# A nanobody against the RNA-binding protein KhpA

The surface of KhpA that this nanobody covers is mostly helical. It is formed by a stretch near the N-terminus and a later segment running into a loop, and it carries aliphatic side chains and threonines along with a few charged residues. The protein comes from an Acidobacteriota bacterium, and the sequence may represent only one domain.

Target: MSRSRDVVEVIAQTLADRADNVTVAERDGGDVTHIELSTAGHDLGRMIGRQGRTAAAIRTLAELAESDERRVSVDIVDTP

Starting nanobody: EVQLVESGGGLVQAGGSLRLSCVASGIIFEMLIMAWYRQPPGNERDWVATIVGDMELYADSVKGRFTVSRDNAKNTLYLQMNSLEPEDTATYYCWDVLEGIWGQGTLVTVSS

Backbone model:
């Protein structure tokens, strides 16, 4: 488990109405760590935030947590 | 309007300690994600520490010496700096990550 994935998970669980509405998956893409944050539709807006500021903050913090100089990609998606 | 004001900076000898405060005023939505950055003279602003809920993240250069914390009842973010080195000399800024705002900074000078 990457530290970046853990950071994304903590942020998402803190913002969500229920922590178990949140799923965070990680995929190793070689020189890019791919993180997918999935949440229920009503919590999706909280993850994006006004003018996308929350999503931008999540991405910034995920990159700061990555110690290997690898790029981090965070996708924030609705859970069906 | 949200404003952040840092304080607690000053001149300290190497090996000393300081505690910085960042007080938020205005409309605050919980200070959920807060960060400390520092800008050494003539250099770029560098990340120091971030607090997310109860999780604390630190730059490698300050791990074990600095501790970030907050008091939500007082809308205050703290940075406890121990075992200070001359290389820690910088203007320290707090950043409210979700609101996208910075404080005006507090100068820390560490003399040898």
């Amino acid at each position: 488990m990457s530290r970046s994935r853990d950071v994304v998970e903590v942020i998402a669980q803190t913002l969500a109405d229920r922590a178990d509405n949140v799923t965070v998956a990680e995929r190793d893409g070689g020189d890019v760590t791919h993180i997918e944050l999935s949440t229920a539709g009503h919590d999706l807006g909280r993850m994006i935030g006004r003018q996308g500021r929350t999503a931008a903050a999540i991405r910034t913090l995920a990159e700061l947590a990555e110690s290997d100089e690898r790029r981090v990609s965070v996708d924030i998606v609705d859970t069906p | 309007e949200v404003q952040l004001v840092e304080s607690g900076g000053g001149l300290v000898q190497a090996g000393g300690s300081l505690r910085l405060s960042c007080v938020a005023s205005g409309i605050i939505f919980e200070m959920l994600i807060m960060a400390w950055y520092r800008q050494p003279p003539g250099n770029e602003r560098d990340w120091v520490a971030t607090i997310v809920g109860d999780m604390e993240l630190y730059a490698d250069s300050v791990k074990g010496r600095f501790t970030v914390s907050r008091d939500n009842a007082k809308n205050t973010l703290y940075l406890q700096m121990n075992s200070l080195e001359p290389e820690d000399t910088a203007t320290y800024y707090c950043w409210d990550v979700l609101e996208g705002i910075w404080g005006q900074g507090t100068l820390v000078t560490v003399s040898s």

All structures here are computed, and every verdict on binding is a prediction drawn from a modeled interface, with nothing measured. Residues are numbered sequentially along each chain, without an antibody numbering scheme. Each candidate is built on the current lead and compared with it. At first that is the starting nanobody, which the model cannot place reliably on the target.

1. Val52→Asn in CDR2, together with Glu99→Thr in CDR3, ranks worse. The pair trades a hydrophobic side chain for an amide and removes a negative charge. Neither version has a dependable pose, so contacts cannot explain the drop.

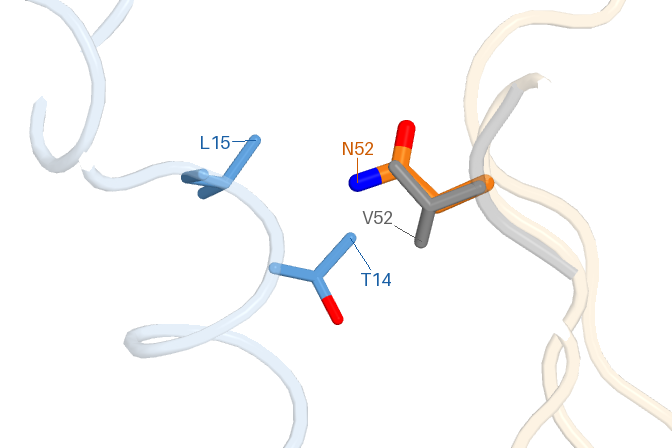
Val52→Asn near target Thr14 and Leu15, with the old binder laid onto the new pose; close-ups show old side chains in gray, new ones in orange and target residues in blue. Only one of the repeated predictions is pictured each time, with dashes for its possible hydrogen bonds; only those that persist from model to model count as bonds in the text.

2. Leu98→Arg in CDR3 also ranks worse. A long cationic side chain replaces a hydrophobic one, but the placement remains uncertain and the cause is unclear.

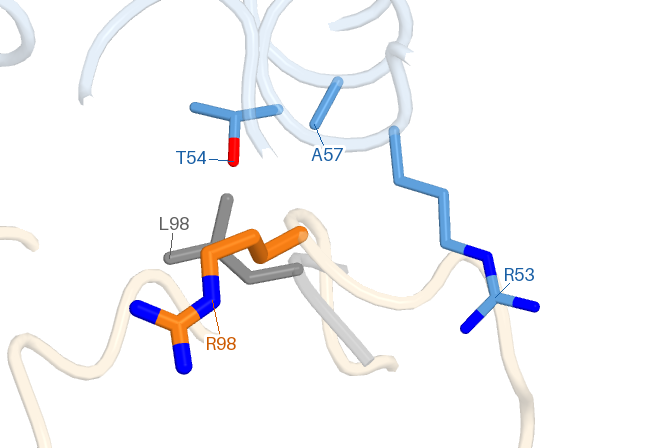
Leu98→Arg with target Arg53, Thr54 and Ala57.

3. With Leu98→Pro, the ranking is about the same. Proline restricts the loop backbone without adding charge, and the nanobody still finds no settled position. The starting sequence remains the current lead.

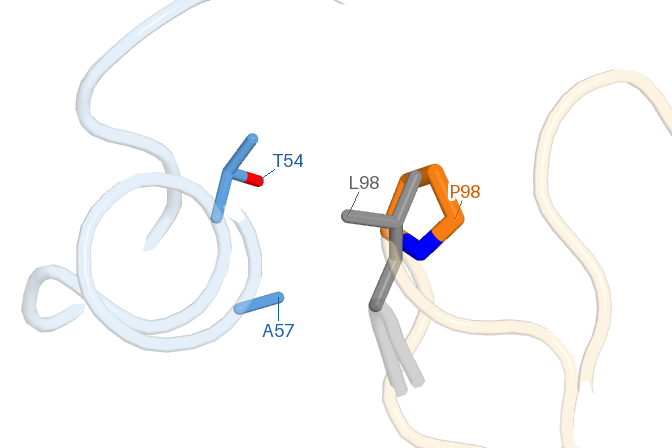
Leu98→Pro with target Thr54 and Ala57.

4. Thr50→Ile and Gly53→Arg, both in CDR2, rank better, and a well-defined pose appears. Ile50 lies against target Leu61 and Leu64, a natural match for a branched hydrocarbon. The binder's Arg53 rests on target Val10 and Thr14, offering a long side chain where glycine has none. Their contributions cannot be separated here, and both enter the current lead.

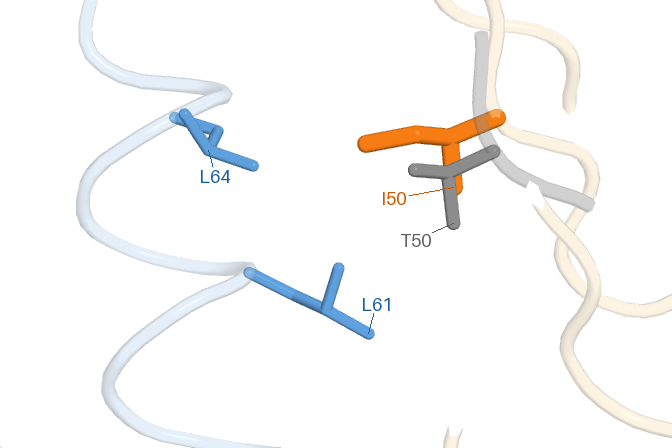
Thr50→Ile with target Leu61 and Leu64.

5. Changing the binder's Arg53→Gln gives a candidate that ranks worse. Arginine covers target Val10 and Thr14, whereas with glutamine the pose becomes uncertain. The shorter, neutral side chain may lack the necessary reach or charge.

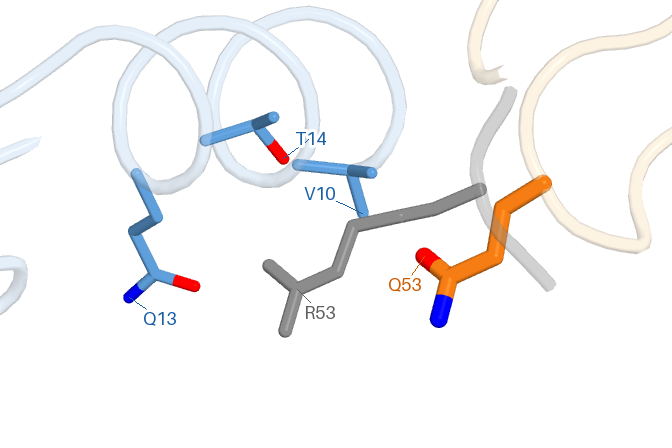
Binder Arg53→Gln with target Val10, Gln13 and Thr14.

6. Met55→Leu in CDR2 leaves the ranking essentially unchanged. Both side chains touch target Asp6, Val7 and Val10, which suggests that either medium-sized hydrophobe can cover this spot. Methionine stays.

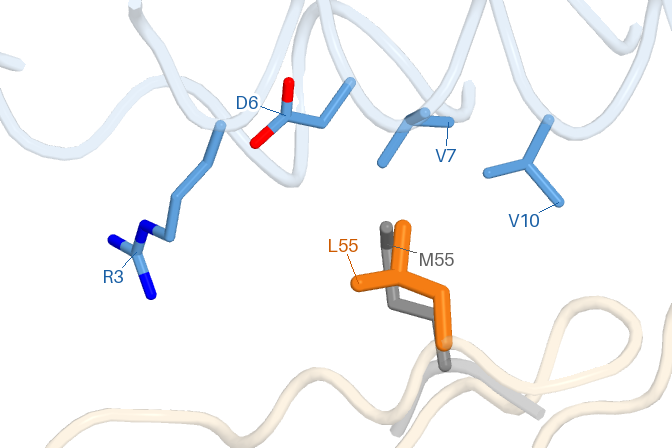
Met55→Leu with target Arg3, Asp6, Val7 and Val10.

7. The CDR2 pair Ile50→Val and Leu57→Asp ranks worse. In the current lead, Ile50 meets target Leu61 and Leu64 while Leu57 meets target Ala65; the candidate has no reliable pose. Shortening one side chain and charging the other could each spoil this nonpolar fit.

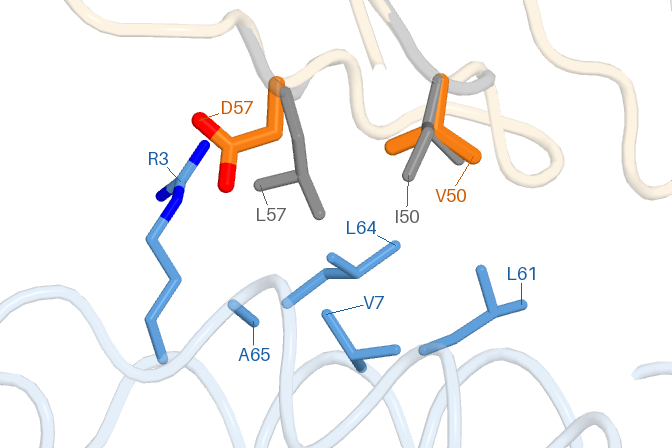
Leu57→Asp and Ile50→Val laid onto the earlier pose, with target Arg3, Val7, Leu61, Leu64 and Ala65.

8. Ile33→Lys in CDR1 ranks far worse. Isoleucine sits against target Ile11, and with lysine the model loses its defined placement. The likely problem is the cost of burying a charged amine against hydrocarbon.

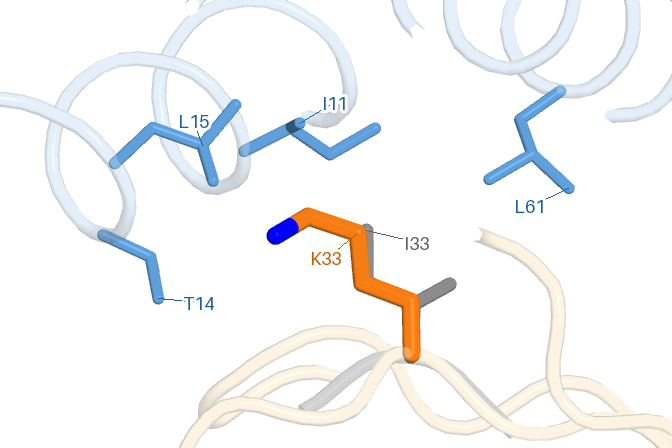
Ile33→Lys laid onto the earlier pose, with target Ile11, Thr14, Leu15 and Leu61.

9. Combining Ile50→Leu with Leu98→Phe ranks about level with the current lead. Leu50 keeps target Leu61 but loses Leu64, while Phe98 retains target Leu15 and adds Thr54 and Ala57. A loss may be offsetting a gain, or neither may matter much. The pair is not kept.

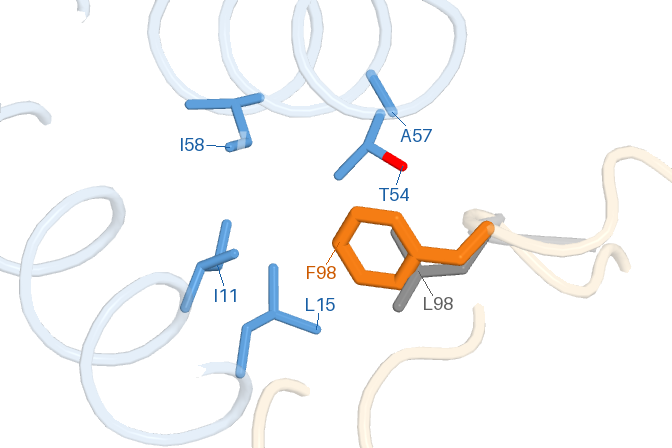
Leu98→Phe with target Ile11, Leu15, Thr54, Ala57 and Ile58.

10. Ile33→Tyr, accompanied by Val97→Asn in CDR3, ranks worse. The original residues touch target Ile11 and Leu61 respectively, and the candidate cannot be placed with confidence. Both substitutions bring polar groups to nonpolar partners, so either could be responsible.

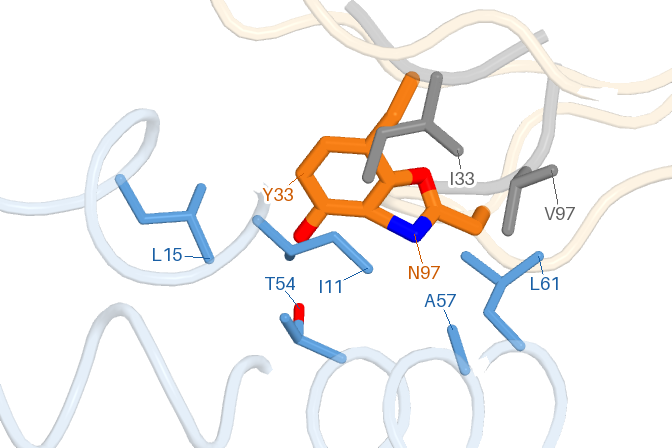
Ile33→Tyr and Val97→Asn with target Ile11, Leu15, Thr54, Ala57 and Leu61.

11. For Leu57→Met, the ranking hardly moves. Methionine extends the contact from target Ala65 to Arg3 and Val7, and the binder's Arg53 gains a hydrogen bond to target Thr14. The added contacts bring no clear predicted benefit, and leucine stays.

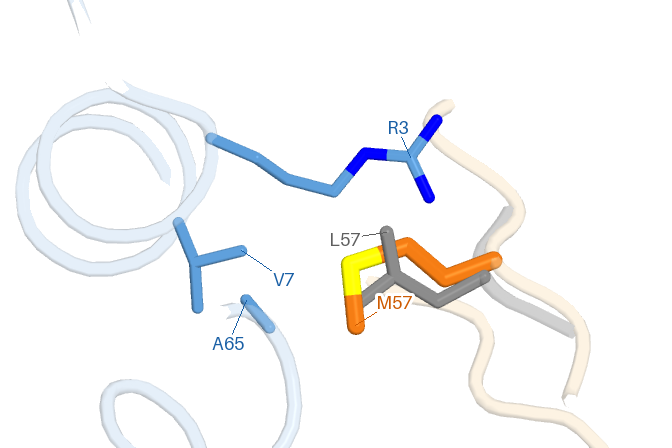
Leu57→Met with target Arg3, Val7 and Ala65.

12. The charge reversal Arg53→Glu in the binder ranks worse. As with glutamine, the arrangement over target Val10 and Thr14 gives way to an uncertain pose. Since neutral and acidic replacements both fall short, the loss of arginine itself is probably what matters.

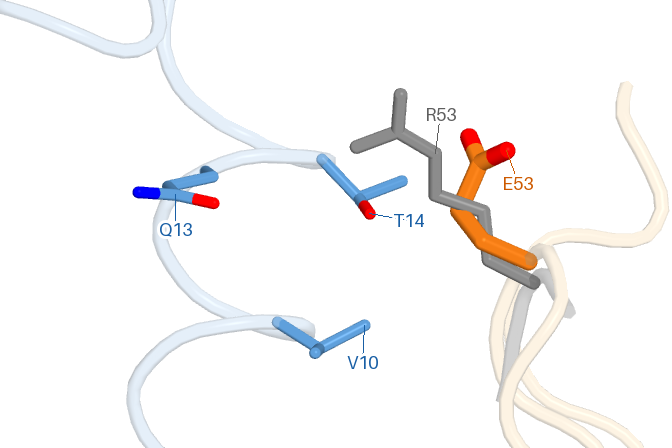
Binder Arg53→Glu with target Val10, Gln13 and Thr14.

13. Ile33→Phe ranks better and becomes the current lead. The ring keeps target Ile11 and reaches Thr14, while the binder's Val97 picks up target Ala57. A larger, wholly nonpolar side chain seems to fill this space more completely. Ring size alone is therefore unlikely to explain the tyrosine result in candidate 10.

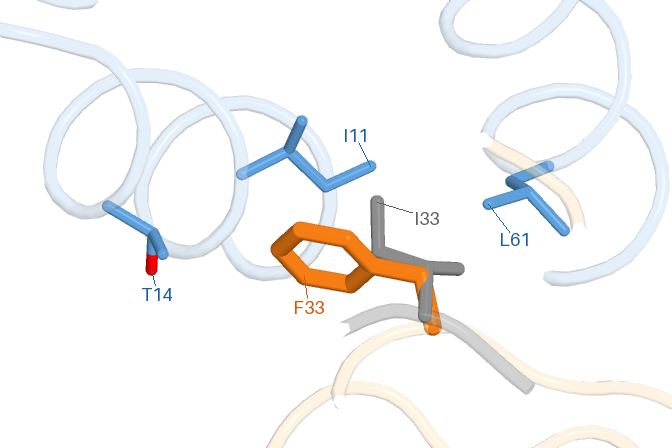
Ile33→Phe with target Ile11, Thr14 and Leu61.

14. Arg53→Lys with Leu98→Asn in the binder ranks worse. In the current lead, Arg53 touches target Val10 and Thr14 and hydrogen-bonds to the threonine; lysine retains only the packing against Thr14. Leu98 grazes target Leu15 and Thr54, and Asn98 is just as loosely engaged with target Arg53, Thr54 and Ala57. The pose shifts: Phe33 leaves target Thr14 for Thr54 and Ala57, Val52 loses target Val10, and Met55 loses target Asp6. A new salt bridge from binder Asp60 to target Arg3 does not compensate. Positive charge alone may be insufficient at position 53, though the second substitution clouds that reading.

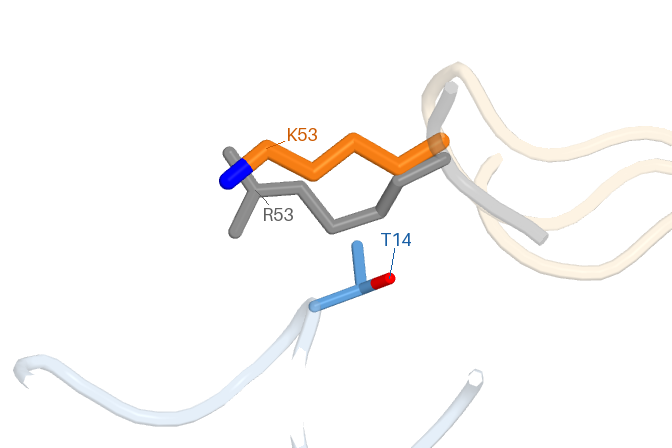
Binder Arg53→Lys with target Thr14, the old binder laid onto the new pose.

15. The reversion Phe33→Ile, made with Glu56→Asp in CDR2, ranks worse. Isoleucine holds target Ile11 but gives up Thr14, which the binder's Leu32 now touches. Neither acidic residue at position 56 makes a steady target contact, so losing the ring is the likelier cause, in line with candidate 13.

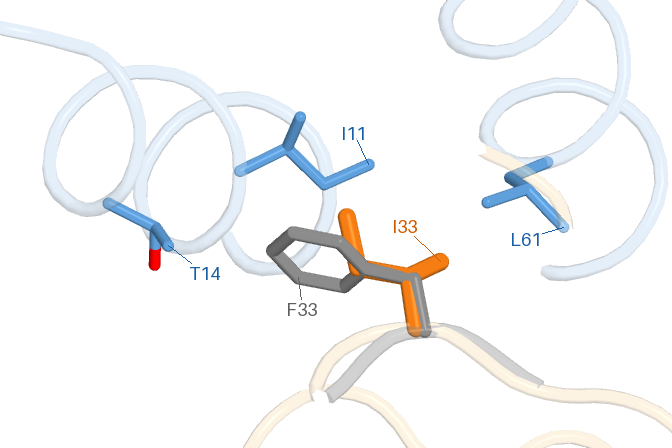
Phe33→Ile with target Ile11, Thr14 and Leu61.

16. With Leu57→Phe, the candidate ranks far better. Leucine touches target Arg3 and Ala65 in the current lead, and phenylalanine adds Val7. Nearby, Ile50 gains target Ala65, and Val52 exchanges target Val10 for Val7 and Leu61. Methionine reached the same partners on an earlier lead without benefit, so the advantage may come from the broad, rigid ring and the way CDR2 settles around it. Phe57 is carried forward.

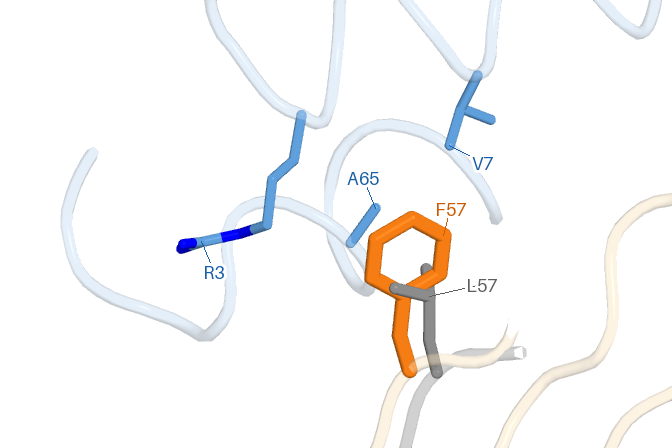
Leu57→Phe with target Arg3, Val7 and Ala65.

17. Met55→Leu, now on this new background, ranks about the same. Target Asp6, Val7 and Val10 remain its partners, and the binder's Val52 regains target Val10 to no evident effect. Methionine again stays.

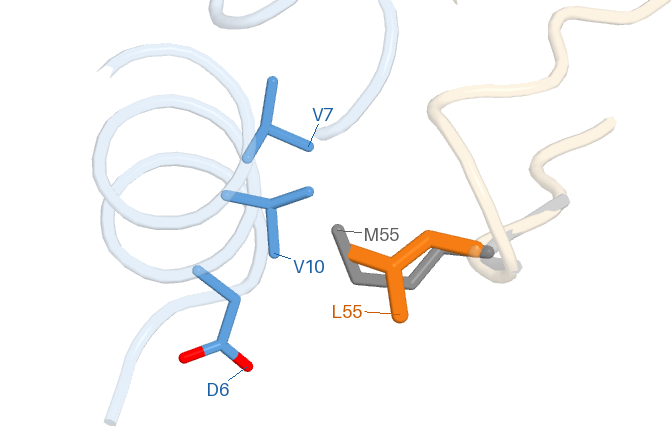
Met55→Leu with target Asp6, Val7 and Val10.

18. Gly100→Ile in CDR3 ranks far worse. Glycine only brushes target Arg53, whereas isoleucine presses against it. Val52 regains target Val10 but loses Leu61, and Ile50 loses target Ala65. The added bulk may tilt the nanobody away from its CDR2 contacts, or the loop may need glycine's backbone freedom.

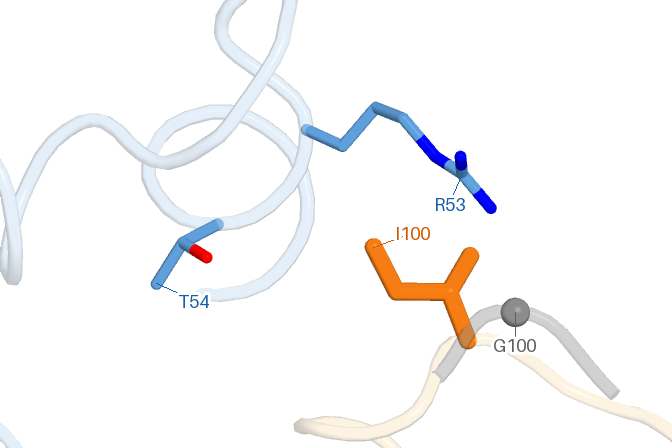
Gly100→Ile with target Arg53 and Thr54.

The best design is candidate 16, which carries Ile33→Phe, Thr50→Ile, Gly53→Arg and Leu57→Phe. It ranks far better than the starting nanobody and has a confidently predicted interface.

Final nanobody: EVQLVESGGGLVQAGGSLRLSCVASGIIFEMLFMAWYRQPPGNERDWVAIIVRDMEFYADSVKGRFTVSRDNAKNTLYLQMNSLEPEDTATYYCWDVLEGIWGQGTLVTVSS

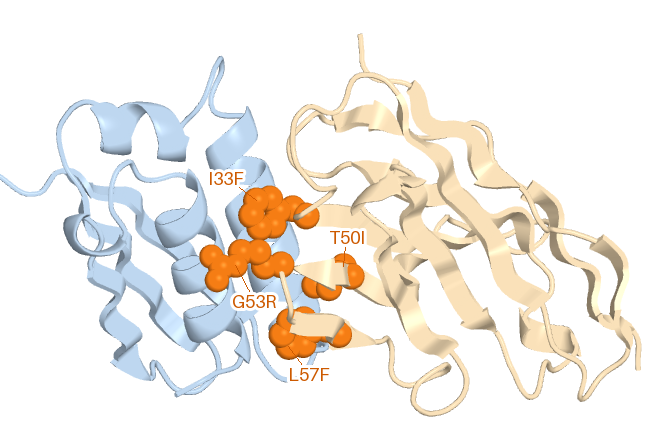
The final complex, with KhpA in pale blue, the nanobody in pale orange and side chains that differ from the start as orange spheres.

For this target, the predictions favor close nonpolar coverage of the helices, supplied largely by CDR2. Phenylalanine is preferred at binder position 33, over target Ile11, Thr14 and Leu61, and at position 57, over target Arg3, Val7 and Ala65. Aliphatic residues fill in around the rings: Ile50 against target Leu61, Leu64 and Ala65, Val52 against Val7, Ile11 and Leu61, and Val97 against Ala57 and Leu61. Position 55 accepts methionine or leucine. At binder position 53 the predictions favor arginine, which both covers target Val10 and hydrogen-bonds to Thr14.

The binder's Trp47 and Trp95 meet target Leu64 and Thr60 respectively, and Glu99 forms a backbone hydrogen bond with target Arg53, although none of these is tested on its own. Binder Asp60 lies near target Asp68, a possible repulsion that also goes untested.

The predictions argue most strongly against lysine at binder position 33 and a bulky replacement for Gly100, and they also disfavor giving up the binder's Arg53. Polar or charged residues at positions 52, 57 and 97 look unpromising too, though that evidence comes only from paired substitutions. Extra contact is not enough by itself: a larger side chain seems to help only when it suits the local surface and leaves its neighbors well seated.